Engineer: The target is 2-amino-4-hydroxy-6-hydroxymethyldihydropteridine pyrophosphokinase.

Target sequence: MNRVWLAVGSNLAAPLLQVQAALDALAKLPQTRLVATSSFWRTPPYGPADQPDYLNAAVALDSELTPEALLNHTQRIELEQGRVRKDHRWGPRTLDLDIMLFGNQTLNTPRLIVPHYDIHNRAFMLVPLLEIAPDITFPDGRRASDMLARLDSGAIQPW

Starting minibinder: MDLRERMEEKLKEAAKKGPESARLIYRLYQRVGGTERNIALILEEIEQIEDEELKEFARAVRQ

Predicted starting complex, target first:
């Protein structure tokens, strides 16, 4: 059983419903229990103001799946729920499910880098993560709170 | 009946016999809570879905 931390993001129309559908799908995964979900957070788009805001959240799972098995499932959920070709009722959507941490493992394969390779630069991942795991440390001993302290997170607000 | 009570009543009815999308909305509502702001956000997202039954649901809640 490993504690897994996922980042969830959506930046198109109906992001609340899209993310809730992703949470429902995560809760149905085999050998996996959804333990916690952060609040939903809003990050303004970088660039022209006519783009929708990003919705970001963090999710804690307890899972007996291997990292690659979990990745297969998160990629399947992204395809089923995040692409226009699946359901016209939901409209165009982008859904991202990223593995931030997988237990205390360090992985560097062609398919999967864990901890997430860029999380130390991504306030939109760290803010929701720290909401549900304020003391979390990485396998190399770095604290997520120290990473966030080096970043500008002032534009990230509750959804 | 206020907005929150109407929303809850309509969602409970839809969750029992309605489509999967209605059950999804119910779970979202339970997660975010029934403040007037959150209800308005959910109803606004429903309007972006091309589903006439859900749009009728949103109209019934507002009225």
């Amino acid at each position: 059983m490993n504690r897994v931390w996922l980042a969830v993001g959506s930046n198109l129309a109906a992001p609340l419903l899209q993310v809730q559908a992703a949470l429902d799908a995560l809760a149905k995964l085999p050998q996996t229990r959804l333990v916690a979900t952060s609040s939903f957070w809003r990050t303004p788009p970088y660039g022209p103001a006519d783009q929708p805001d990003y919705l970001n959240a963090a999710v804690a799972l307890d899972s007996e799946l291997t990292p690659e098995a979990l990745l297969n499932h998160t990629q399947r959920i992204e395809l089923e729920q995040g692409r226009v070709r699946k359901d016209h009722r939901w409209g165009p959507r982008t859904l991202d499910l990223d593995i931030m941490l997988f237990g205390n493992q360090t992985l560097n394969t062609p398919r999967l880098i864990v901890p997430h390779y860029d999380i130390h630069n991504r306030a939109f991942m760290l803010v929701p993560l720290l909401e549900i795991a304020p003391d979390i440390t990485f396998p190399d001993g770095r604290r997520a709170s120290d990473m966030l302290a080096r970043l500008d997170s002032g534009a990230i607000q509750p959804w | 009946m206020d907005l929150r009570e109407r929303m809850e009543e309509k969602l409970k009815e839809a969750a029992k016999k309605g489509p999967e999308s209605a059950r999804l909305i119910y779970r979202l509502y339970q997660r975010v809570g029934g403040t007037e702001r959150n209800i308005a956000l959910i109803l606004e997202e429903i309007e972006q879905i091309e589903d006439e039954e859900l749009k009728e649901f949103a109209r019934a809640v507002r009225q």

Every structure and binding outcome here comes from prediction, and none from measurement.

What does the binder mutation E45D do?

Analyst: It is predicted to bind better and becomes the best design so far. From helix 3, both glutamate and aspartate rest against target A14, P15, L16 and L17 and hydrogen-bond to the backbone of L16 and L17. The shorter aspartate may draw the helix closer: binder L41 now meets target W159 and binder Q48 meets target A14, although binder I49 leaves target L17.

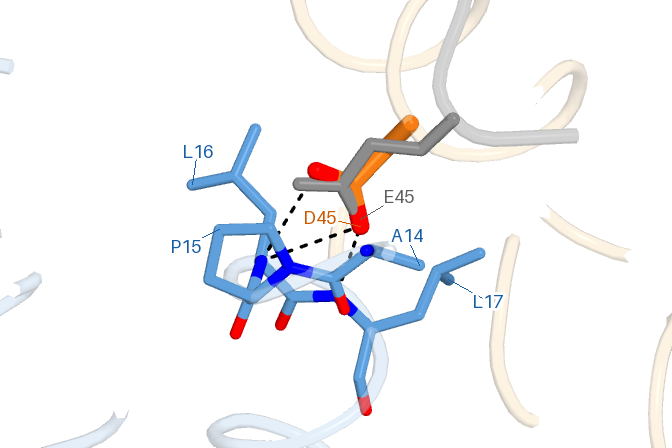
E45D beside target A14, P15, L16 and L17, with the old side chain gray, the new one orange and target residues blue. Here and below, any dashes link polar atoms that lie close in one sampled model; the text follows the consensus of the predictions, so the two can differ.

Engineer: With D45 kept, what about R31H in helix 2?

Analyst: The predicted effect is strongly negative. Arginine hydrogen-bonds to target Q20 and T37 and lies against L23 and F40. Histidine, probably too short to span these partners, holds no lasting contact, and the binder shifts.

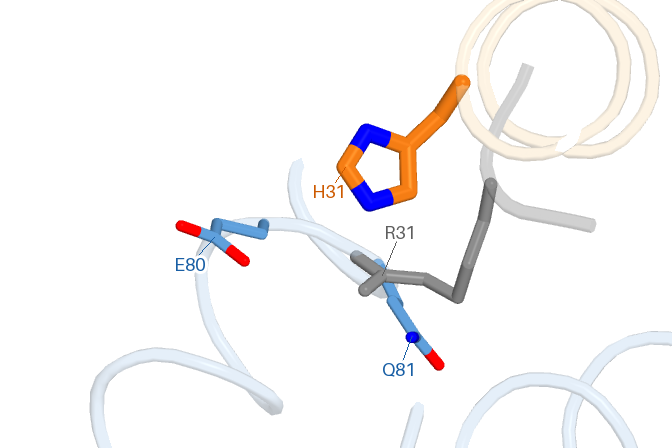
R31H with target E80 and Q81, the old binder overlaid on the new pose.

Engineer: And A15V in helix 1?

Analyst: It is expected to enhance affinity, so it joins D45 in the best design so far. Neither alanine nor valine contacts the target consistently, but binder Q48 gains a hydrogen bond to the backbone of target A14. Any benefit is presumably indirect, perhaps through how the binder's helices fit together.

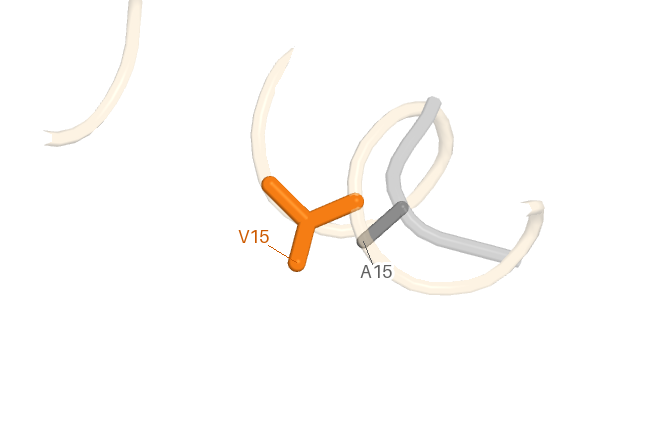
A15V, with no target residue near enough to draw.

Engineer: How does R31H fare with V15 present?

Analyst: Again it is predicted to bind far worse. Histidine touches target T37 but lacks arginine's hydrogen bonds and its contacts with target L23 and F40. Binder Q48 also loses its backbone hydrogen bond.

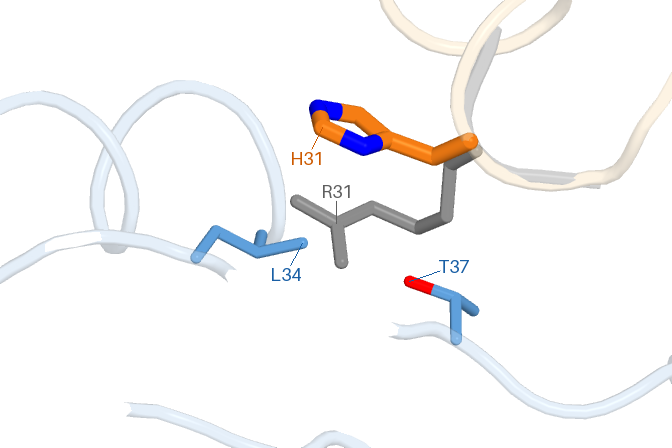
R31H with target L34 and T37, the old binder overlaid on the new pose.

Engineer: What if D45E restores the original glutamate?

Analyst: That is expected to reduce affinity, so D45 stays. Position 45 keeps its partners, but binder L41 parts from target W159, and target A14 loses its hydrogen bond with binder Q48 and its contact with binder I49. This supports the idea that the shorter acid seats its neighbors better.

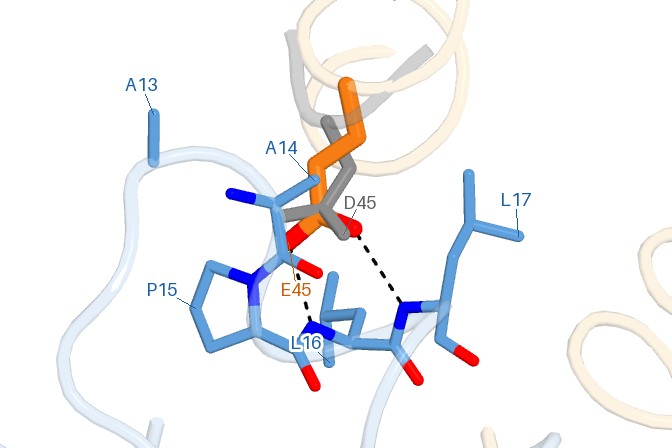
D45E beside target A13, A14, P15, L16 and L17.

Engineer: And D45V at the same position?

Analyst: This mutant is far less likely to bind, by the model. It has no reliable placement, so its contacts are unknown. Valine lacks the carboxylate that accepts hydrogen bonds from the backbone of target L16 and L17, near the start of a helix, and that is a likely cause.

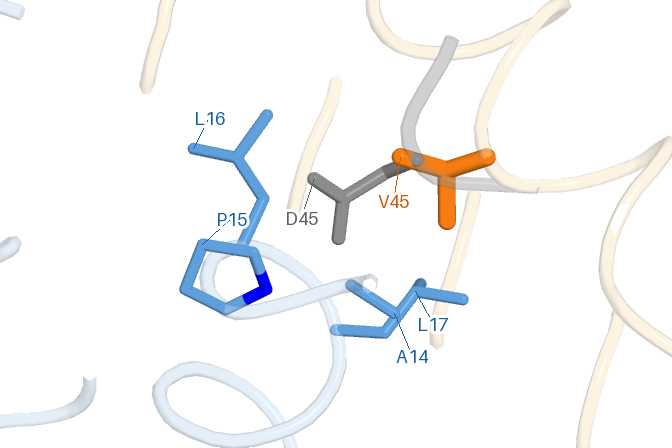
D45V with target A14, P15, L16 and L17.

Engineer: What happens with K16A in the binder's helix 1?

Analyst: It is predicted to be harmless, but brings no clear gain and is not kept. Neither residue has a stable contact with the target. Binder R27 loses its close fit against target D24, and binder R31 against target T37, with no evident cost.

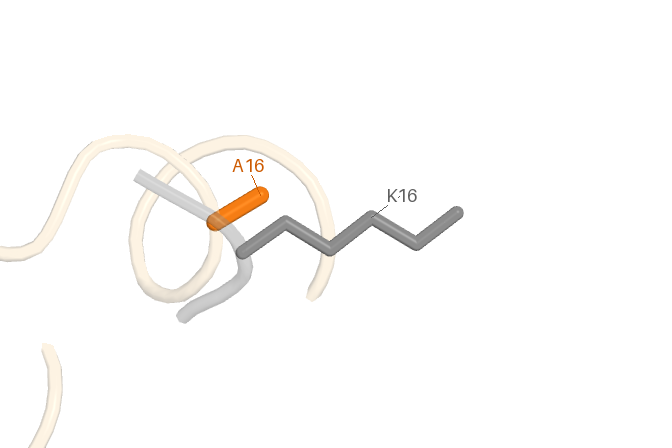
K16A, with no target residue near enough to draw.

Engineer: How about I46M in helix 3?

Analyst: The predicted effect is negative. Isoleucine and methionine both only graze target L17, so the contacts do not explain the result.

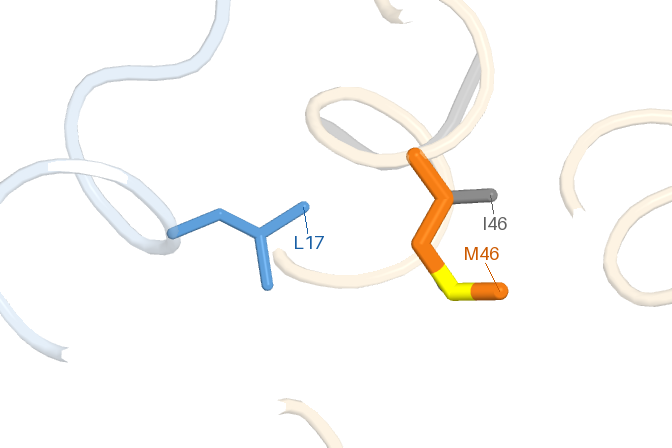
I46M beside target L17.

Engineer: What does reversing a charge in helix 3 with R37E do?

Analyst: It is predicted to be very harmful. Arginine sits near the similarly positive target R42, yet it hydrogen-bonds to the backbone of target W159. Glutamate holds on to neither, which suggests that the hydrogen bond matters more than the repulsion. Elsewhere, binder R27 fits less closely against target D24. New links, from binder L24 to target W90 and a salt bridge from binder D51 to target R89, do not compensate.

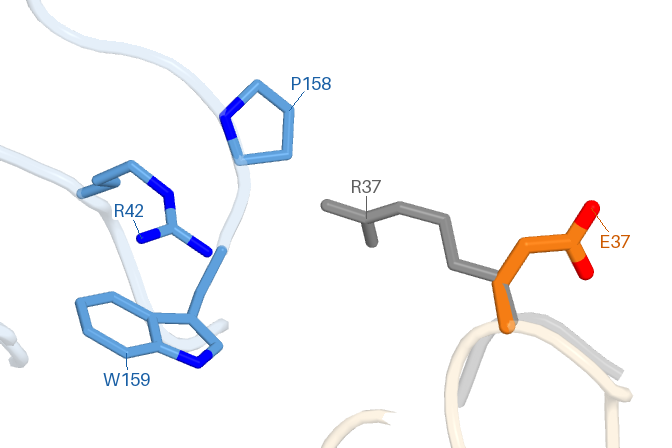
R37E with target R42, P158 and W159.

Engineer: And Q48L, near the end of that helix?

Analyst: The mutant is predicted to bind much worse. Glutamine touches target A13 and hydrogen-bonds to the backbone of A14, in a loop. Leucine instead meets target P15 and W159, with the binder in a different pose. Its side chain cannot make that bond, which may be what holds the binder in register.

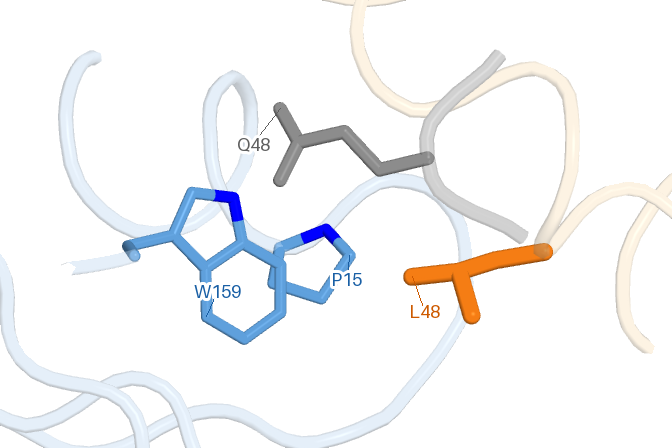
Q48L with target P15 and W159, the old binder overlaid on the new pose.

Engineer: What about L41E, also in helix 3?

Analyst: It is expected to reduce affinity sharply. Leucine lies against target W159, whereas glutamate hydrogen-bonds to it and forms a salt bridge with target R42. Meanwhile, binder D45 loses contact with target P15, and binder Q48 loses its backbone hydrogen bond. The new polar bonds may not repay those losses and the cost of taking a charge out of water.

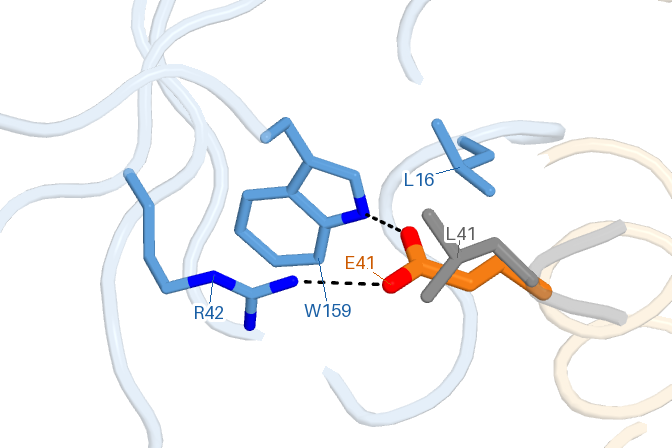
L41E with target L16, R42 and W159.

Engineer: Back in helix 2, how does R27Y fare?

Analyst: By the model, binding becomes far less likely. Arginine runs along target Q20 and D24 and forms a salt bridge with D24. The mutant cannot be placed with confidence, plausibly because tyrosine replaces a flexible positive side chain with a bulky neutral ring.

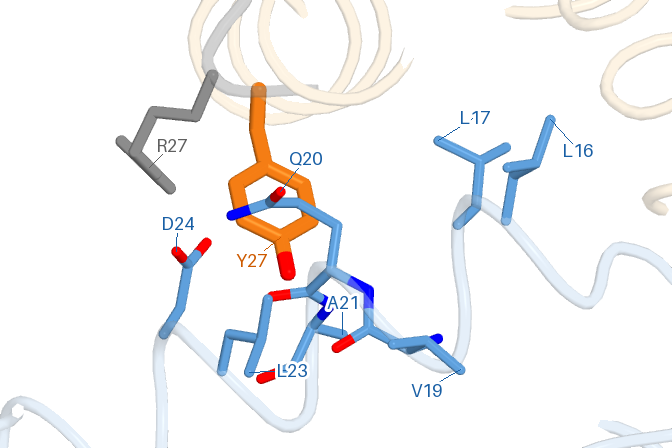
R27Y overlaid on the earlier pose, with target residues including Q20, A21, L23 and D24.

Engineer: What does R31M give?

Analyst: A strongly negative predicted effect. The mutant's position on the target is uncertain. Methionine is long and flexible but cannot replace arginine's hydrogen bonds to target Q20 and T37. Taken with histidine, it suggests that this site needs both reach and a hydrogen-bonding tip.

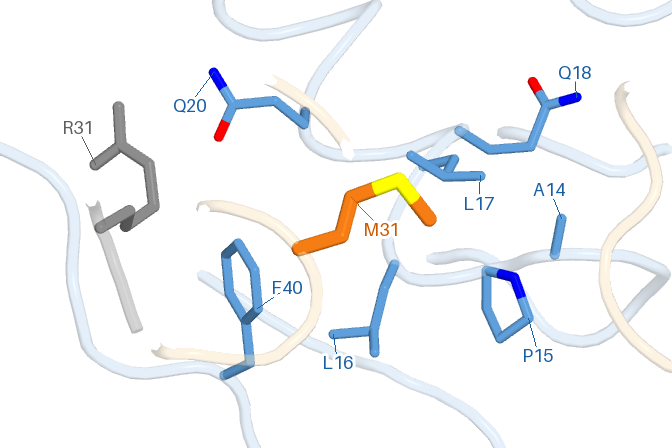
R31M overlaid on the earlier pose, with target residues including L16, L17, Q20 and F40.

Engineer: And L24Y, earlier in helix 2?

Analyst: It is predicted to bind far worse. Leucine nestles against L17, Q20 and A21 on the target helix, while tyrosine keeps only L17. The ring is probably too large to sit in the same place.

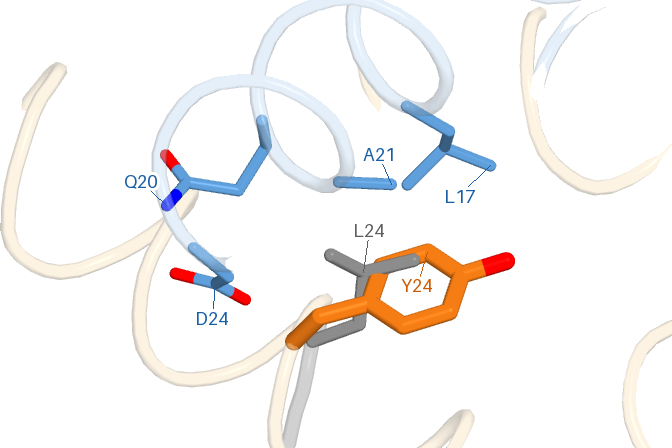
L24Y with target L17, Q20, A21 and D24.

Engineer: One turn along, what about L28P?

Analyst: This mutation is predicted to be very harmful. Leucine covers target L16, L17 and Q20, and no trustworthy arrangement emerges with proline. It likely both removes hydrophobic contact and distorts helix 2, since proline lacks the backbone NH that helical hydrogen bonds use.

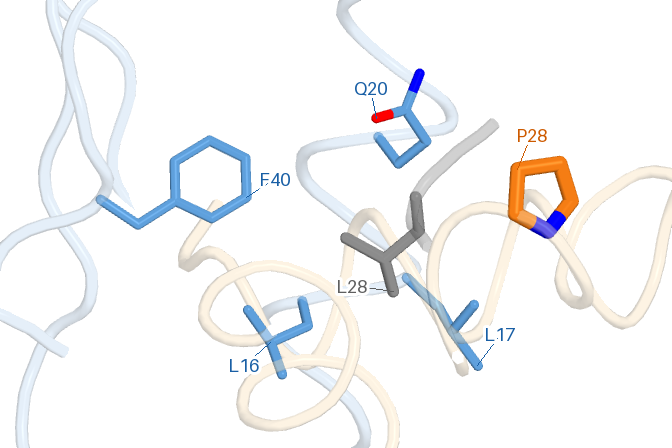
L28P overlaid on the earlier pose, with target L16, L17, Q20 and F40.

Engineer: How does L41F turn out?

Analyst: It is expected to reduce affinity greatly. Like leucine, phenylalanine touches target W159, but binder R31 loses its hydrogen bond to target T37. The larger ring may nudge the binder out of alignment, so being hydrophobic seems insufficient here.

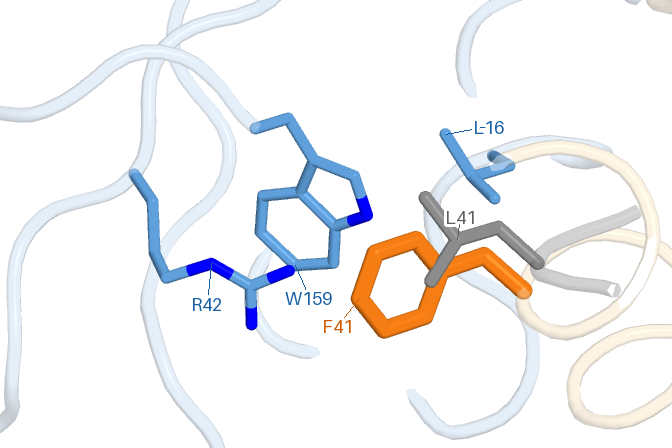
L41F with target L16, R42 and W159.

Engineer: Which design is best overall?

Analyst: The one carrying E45D and A15V. It is predicted to bind far better than the start, and its interface is modelled with confidence.

Final sequence: MDLRERMEEKLKEAVKKGPESARLIYRLYQRVGGTERNIALILEDIEQIEDEELKEFARAVRQ

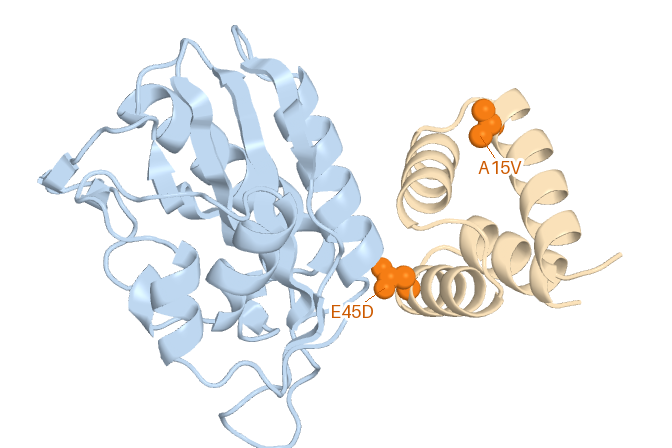
The final complex, with the target pale blue, the binder pale orange and the side chains changed by A15V and E45D as orange spheres.

Engineer: What does this target want from a binder?

Analyst: The predictions favor an interface carried by binder helices 2 and 3. On helix 2, they favor leucines at 24 and 28 against the target helix around L17 and Q20, a positive R27 opposite target D24, and the long hydrogen-bond donor R31 reaching target Q20 and T37. Binder V32 touches target F40, though no mutant tests it.

On helix 3, they favor side chains that hydrogen-bond to the target's backbone: R37 to target W159, Q48 to target A14, and an acid at 45 to target L16 and L17, with aspartate preferred over glutamate. Binder position 41 suits a medium-sized hydrophobic leucine against target W159. Off the main contact surface, the binder does better with valine than alanine at 15, and with isoleucine than methionine at 46.

The predictions disfavor the aromatic replacements tried at binder positions 24, 27 and 41, histidine at 31, proline at 28, and nonpolar substitutes at 31, 45 and 48. They also disfavor glutamate at 37 or 41, even with the positive target R42 nearby.